Side-chain swaps in a nanobody against a DUF503 domain-containing protein

The starting design was a nanobody (VHH) modelled against a helix and the neighbouring strands of its target, a DUF503 domain-containing protein from unclassified Candidatus Aminicenantes. All structures and binding effects described here were computed, not measured.

Target sequence: MVIGLLLLDLHLPYARSLKDKRRELNRIRDRVRKKFNAAYAELDFQETWQRSRIGIVTLNNQRSMVEAQLQAVLRDVEQSFNGETVVADLLYY

Starting nanobody: EVQLVESGGGLVQPGGSLRLSCAASGRISSSSFLAWFRQAPGQEREFVAGIDVGSGITLYADSVRGRFTNSRDNSKNTLYLQMNSLRAEDTAVYYCAALLDTIGYTLREVSDYDYWGQGTLVTVSS

In silico complex, binder last:
């Protein structure tokens, strides 16, 4: 069994309110839930308009499936998110 | 067993560029993480950049993000560090490191890594 955790720092330079940020994060959350076998959570900077840290976690009995899922999530976020995506950390268990 | 050999270090002016190479021999697998660390005189080795072999996902220290690019040539088993917009504080010996299996490690600590190269010196000075 392998668990993969991908931590992303998101920068939202165009956000003018927490409501703007929530709208963008909800789009990411909904895409992740719909397209991938992964869980999503906002982990930090909840009260900051232009920054967020999110966590994506997935598990599988095959490490290659965990690697592929995290790569796919990262690629999708980078392509769909209106802002800057930074990989803050990558952990396997 | 893995051997790591760095090359490409040298003297460069501020704002300049260098490309470091790390030739790896031995068993590197999809479970491995390949990284660059650096050590300035009187300082601890610090994480610079790394790549998760299986996923291709890269990590960077905040101080180098946007200026350095870590990449890997899978066919040659070679890790590269393209360093642009070099600054005096980038002066250090740069080390290539390999962690054969990433499970249970945070990837940023010197103690996480199984194998190390001998280092290549980068000097940024006018």
């Amino acid at each position: 069994m392998v668990i993969g955790l991908l931590l992303l720092d998101l920068h939202l330079p165009y956000a003018r309110s927490l409501k703007d940020k929530r709208r963008e994060l909800n789009r990411i959350r909904d895409r992740v839930r719909k397209k991938f076998n992964a869980a999503y959570a906002e982990l930090d900077f909840q009260e900051t308009w232009q920054r967020s840290r999110i966590g994506i976690v997935t598990l599988n009995n095959q490490r290659s499936m965990v690697e592929a899922q995290l790569q796919a999530v990262l690629r999708d976020v980078e392509q769909s998110f209106n802002g800057e995506t930074v990989v803050a950390d990558l952990l396997y268990y | 067993e893995v051997q790591l050999v760095e090359s490409g270090g040298g003297l460069v002016q501020p704002g300049g560029s260098l490309r470091l190479s790390c030739a790896a021999s031995g068993r590197i697998s999809s479970s491995s993480f390949l990284a660059w660390f650096r050590q300035a005189p009187g300082q601890e080795r610090e994480f610079v950049a790394g790549i998760d072999v299986g996923s291709g996902i890269t990590l960077y220290a905040d101080s180098v993000r946007g200026r350095f690019t870590n990449s890997r040539d899978n066919s040659k088993n070679t890790l590269y560090l393209q360093m642009n917009s070099l600054r005096a504080e980038d002066t250090a010996v740069y080390y290539c490191a390999a962690l054969l299996d990433t499970i249970g490690y945070t990837l940023r600590e010197v103690s996480d890594y199984d194998y190390w190269g001998q280092g290549t010196l980068v000097t940024v000075s006018s």

Residues are numbered sequentially along each chain, not by an antibody scheme. On the helix, target Arg63 formed salt bridges with the binder's Asp52 and Asp101. In CDR2, Ile57 and Leu59 rested on largely hydrophobic target surface, while framework Arg65 lay against target Val86. From CDR3, Gly104 made a backbone-to-backbone hydrogen bond with target Tyr92. Each variant carried one swap and was compared with the template, the best design up to that point.

1. With L59K in CDR2, the nanobody was predicted to bind far more weakly. The binder's Leu59 had packed against target Val87 and Asp89, whereas the lysine variant could not be placed reliably. Although lysine might have paired with Asp89, the branched hydrocarbon of leucine probably suited the valine better.

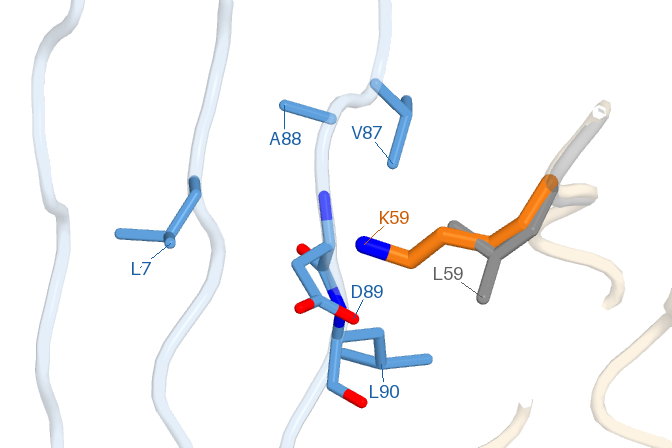
L59K overlaid on the template's pose near target Val87 and Asp89, with the old side chain gray, the new one orange and target residues blue. Only one of the repeated predictions is pictured each time, with dashes for its possible hydrogen bonds; some don't hold up in repeat predictions, and the text doesn't count them.

2. S55T in CDR2 left predicted binding about the same. Like serine, threonine lay against target Glu67 and made a backbone hydrogen bond with target Gln71. The site apparently had room for an extra methyl group, although the binder's Ile57 lost contact with target Leu70.

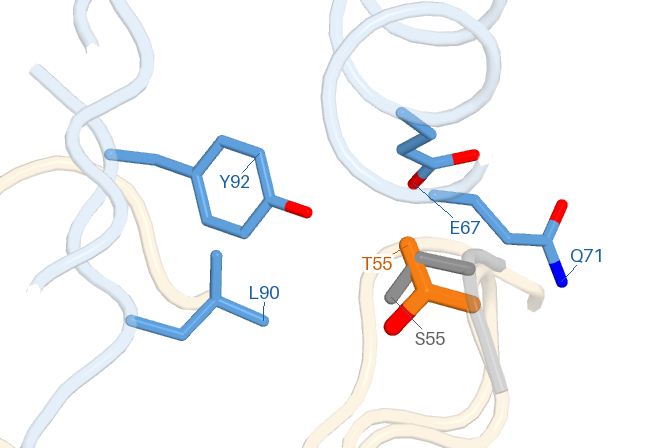
S55T with target Glu67 and Gln71.

3. The S55D variant was predicted to bind much more weakly. No dependable binding mode emerged to replace the serine's contacts with target Glu67 and Gln71. Since neutral threonine had been tolerated, the likely cause was repulsion between the new carboxylate and Glu67.

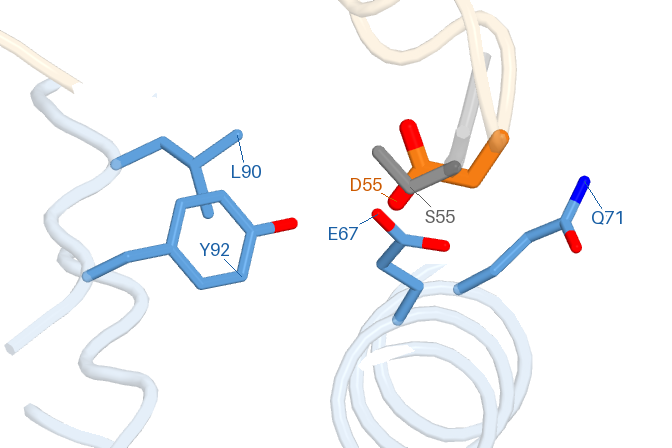
S55D overlaid on the template's pose near target Glu67 and Gln71.

4. R108Y in CDR3 gave a variant expected to bind far more weakly. The binder's Arg108 had hydrogen-bonded to the backbone of target Ala88, and with tyrosine the complex became uncertain. A rigid, neutral ring presumably could not stand in for a flexible, positive hydrogen-bond donor beside target Asp89.

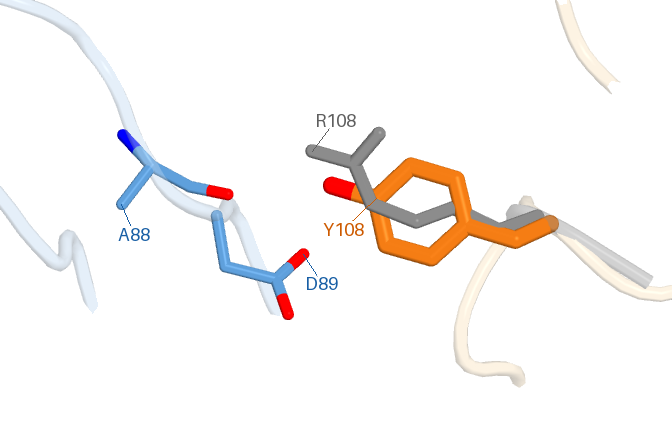
R108Y overlaid on the template's pose near target Ala88 and Asp89.

5. After T102E in CDR3, predicted binding was much weaker. The binder's Thr102 had hydrogen-bonded to target Arg63, but the glutamate variant found no convincing fit. Arg63 already had two acidic partners, so another, longer one may have brought crowding and repulsion instead of a salt bridge.

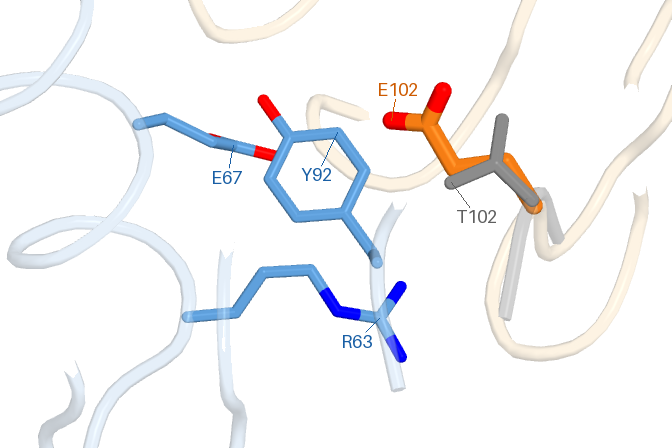
T102E with target Arg63, Glu67 and Tyr92.

6. S30G in CDR1 made little difference to predicted binding. Serine and glycine both only grazed target Arg63 and Glu67, suggesting that the serine hydroxyl had contributed little.

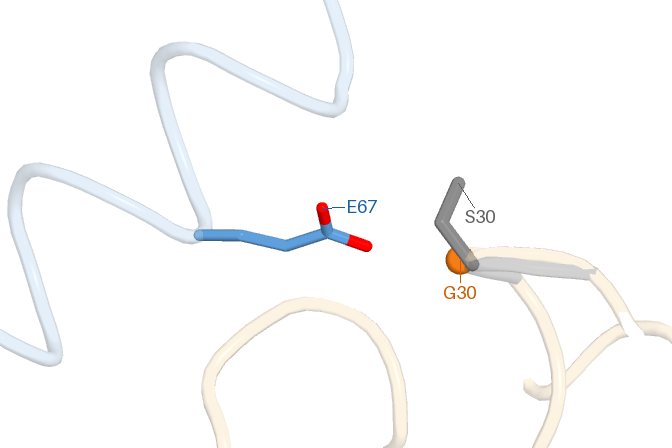
S30G with target Glu67.

7. The CDR3 swap I103F was predicted to make the nanobody bind more weakly. The binder's Ile103 had touched both Val2 and Tyr93 of the target, but phenylalanine kept only Tyr93. Its flat ring seemed less able to fit against both neighbours than an aliphatic chain.

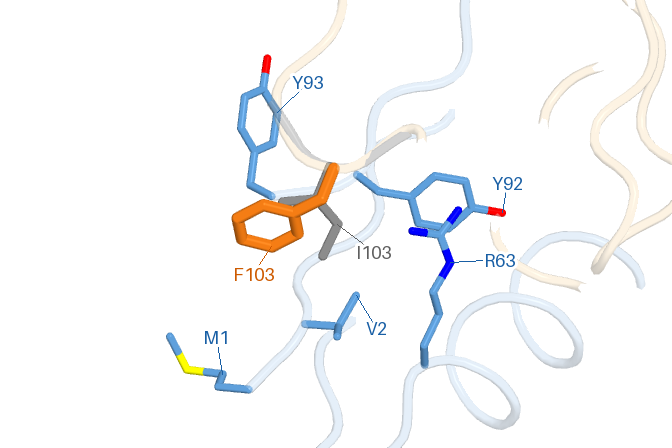
I103F with target Val2, Tyr92 and Tyr93.

8. For L100E in CDR3, computed binding was essentially unchanged. Neither leucine nor glutamate held a lasting contact with the target, which probably explained why so large a chemical change was tolerated.

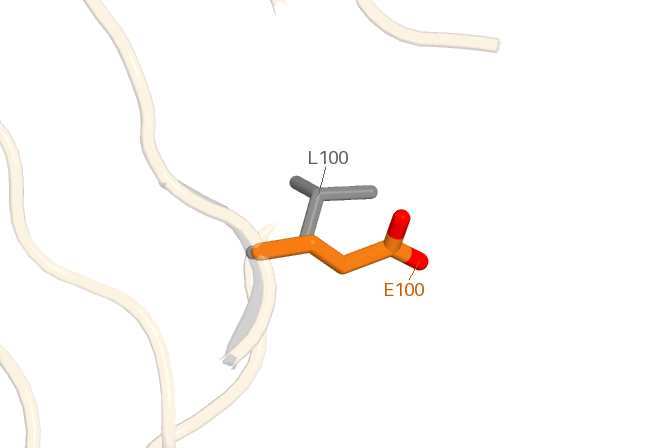
L100E, with no target residue close enough to draw.

9. The S30H variant was predicted to bind more tightly and became the template. Where the binder's Ser30 had only brushed target Arg63 and Glu67, histidine packed against both and hydrogen-bonded to Glu67. Its larger polar side chain appeared to span a gap that serine and glycine had left open.

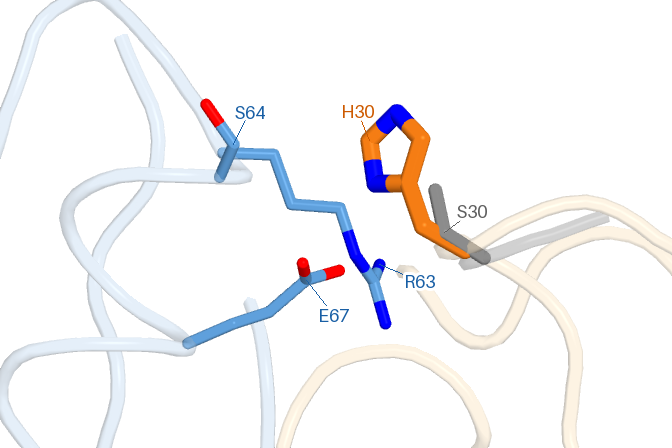
S30H with target Arg63, Ser64 and Glu67.

10. Adding S31D in CDR1 gave a design predicted to bind more weakly. Aspartate retained the serine's packing and backbone hydrogen bond with target Arg63, and even added a salt bridge. However, it brought negative charge close to target Glu67, and the binder's His30 stopped packing against that glutamate. These costs apparently outweighed the new ion pair.

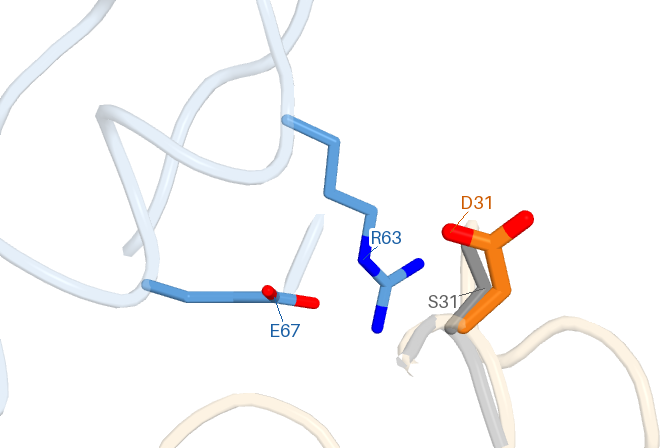
S31D with target Arg63 and Glu67.

11. T106R in CDR3 was predicted to bind about as well as the template. Threonine had skimmed target Leu91, while arginine found no consistent partner. Elsewhere, the binder's Leu107 gained contact with target Leu90, and its Arg108 lost a salt bridge that the template made with target Asp89. Position 106 itself seemed peripheral.

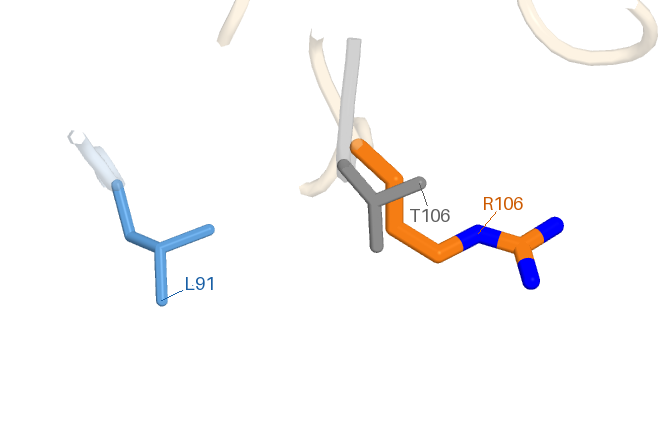
T106R with target Leu91.

12. With D101N in CDR3, the design was expected to bind more weakly. The salt bridge from the binder's Asp101 to target Arg63 gave way to a glancing contact, and the binder's His30 lost its packing and hydrogen bond on the helix. Because asparagine is similar in size to aspartate, the charge was probably what had held this region together.

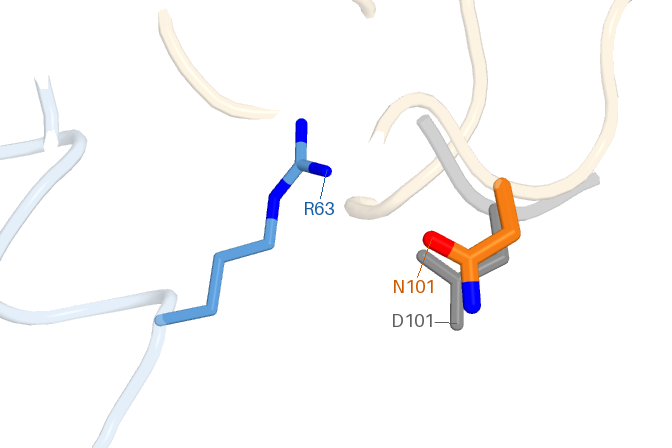
D101N with target Arg63.

13. The CDR2 variant G54V was predicted to bind far more weakly. The binder's Gly54 had scarcely met target Glu67, yet valine left the nanobody without a well-defined placement. That faint contact did not explain the loss. The loop may have needed glycine's backbone freedom, or lacked room for a branched side chain.

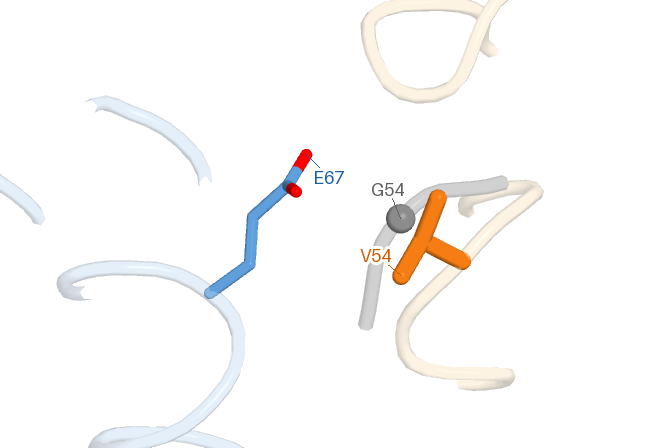
G54V with target Glu67.

14. I103M had no clear effect on predicted binding. Methionine reproduced the packing of the template's Ile103 against target Val2, Tyr92 and Tyr93, although the salt bridge between binder Arg108 and target Asp89 disappeared. Unlike phenylalanine, this flexible chain could apparently follow the surface that isoleucine had covered.

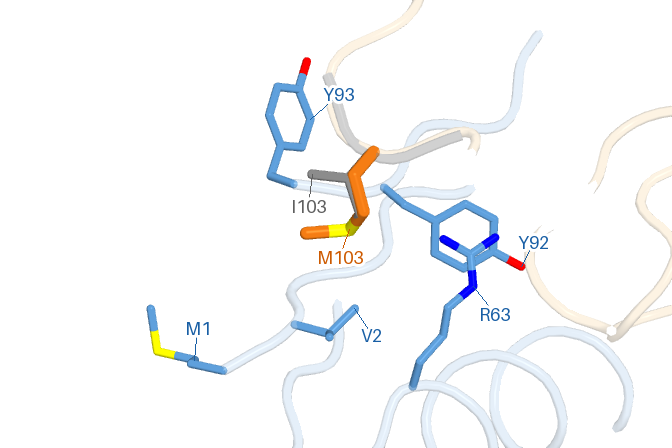
I103M with target Val2, Tyr92 and Tyr93.

15. D112S in CDR3 yielded a variant predicted to bind more tightly, and it was carried forward alongside S30H. Neither aspartate nor serine made a persistent target contact. The binder's Leu107 gained packing on target Leu90, while its Arg108 lost the salt bridge to target Asp89. The same exchange had accompanied T106R without benefit, so the contacts did not account for the gain.

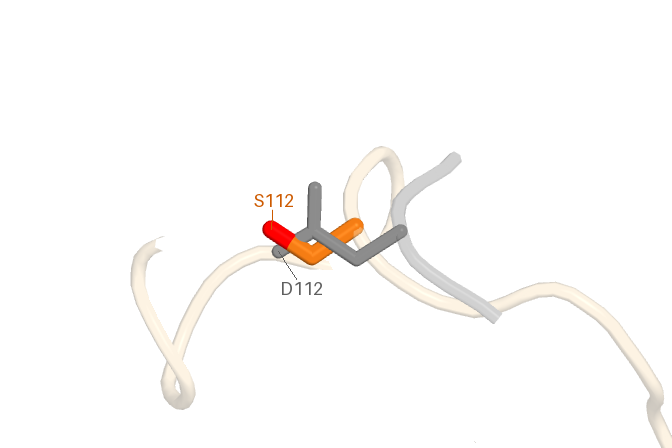
D112S, with no target residue close enough to draw.

16. With Y105K in CDR3, the nanobody was predicted to bind more tightly, and this swap joined the template. Tyrosine and lysine each only brushed target Leu91, leaving the improvement unexplained by contacts. Like D112S, the swap made the binder's net charge more positive, but so had T106R, to no effect.

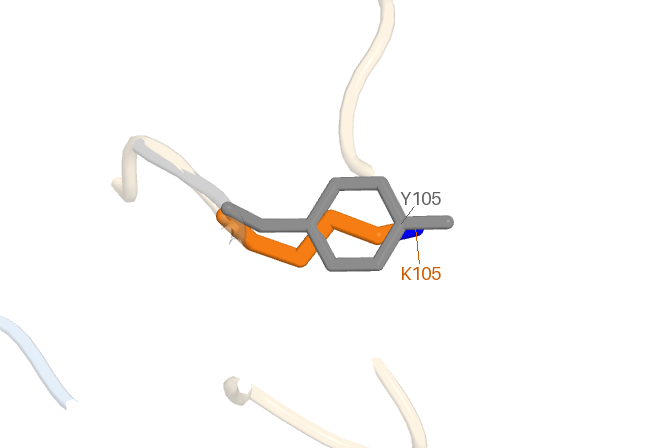
Y105K, with no target residue close enough to draw.

17. S55D, made on the updated template, was again predicted to bind much more weakly. The binder's Ser55 had still contacted target Glu67 and Gln71, and aspartate once more left the binding mode unresolved. Failure on both backgrounds supported a local conflict with the charge of Glu67.

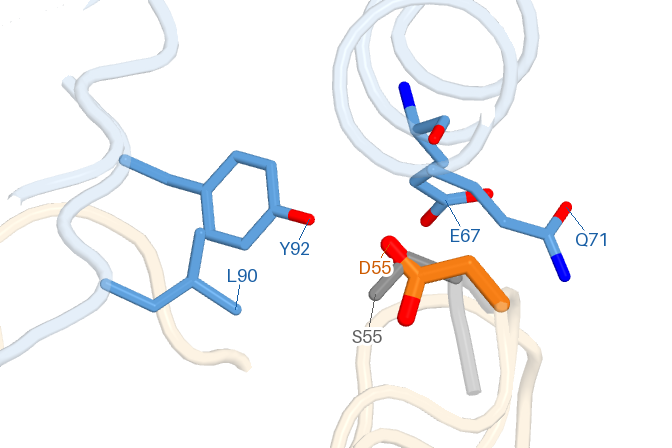
S55D overlaid on the template's pose near target Glu67 and Gln71.

18. The CDR2 swap I57V was expected to make the design bind more weakly. The binder's Ile57 had packed against target Leu70, Gln71, Leu74, Val87 and Leu90. Valine, one carbon smaller, no longer reached Leu70 or Gln71, and probably underfilled this hydrophobic patch between helix and strand.

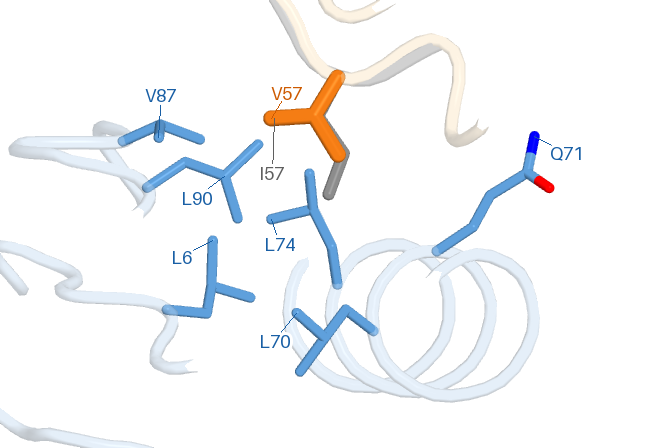
I57V with target Leu70, Gln71, Leu74, Val87 and Leu90.

The best design was variant 16, combining S30H, Y105K and D112S. It was predicted to bind far more tightly than the starting nanobody, with a confidently modelled interface.

Final nanobody: EVQLVESGGGLVQPGGSLRLSCAASGRISHSSFLAWFRQAPGQEREFVAGIDVGSGITLYADSVRGRFTNSRDNSKNTLYLQMNSLRAEDTAVYYCAALLDTIGKTLREVSSYDYWGQGTLVTVSS

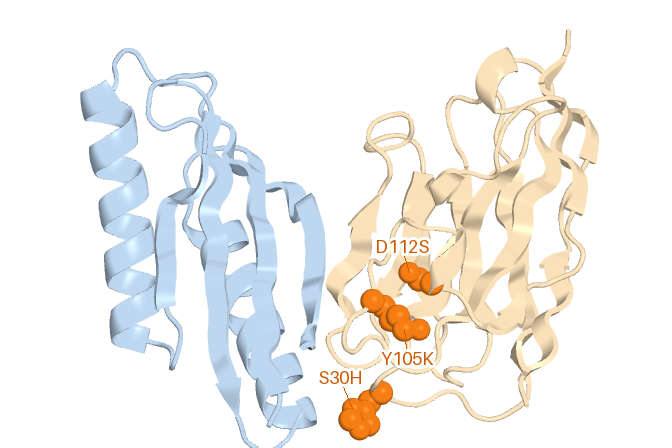
The final complex, with the target pale blue, the binder pale orange and the side chains that differ from the start shown as orange spheres.

Against this target, the predictions favor polar partners around Arg63 and Glu67. On the binder, these are aspartate at 52 and 101, histidine at 30, and small neutral hydroxyl side chains at 31, 55 and 102, with glycine kept at 54. Further acidic residues at 31, 55 or 102 are best avoided, even where Arg63 seems to invite them.

For the target's hydrophobic surface, the predictions favor aliphatic side chains of sufficient reach: isoleucine over valine at binder position 57, leucine over lysine at 59, and isoleucine or methionine over phenylalanine at 103. Along the strands, the modelled interface also uses the backbone bond from binder Gly104 to target Tyr92, and the bond from binder Arg108 to target Ala88, a role in which tyrosine fared poorly. Binder positions 100 and 106 appear tolerant, while lysine at 105 and serine at 112 are favored for reasons the contacts do not reveal.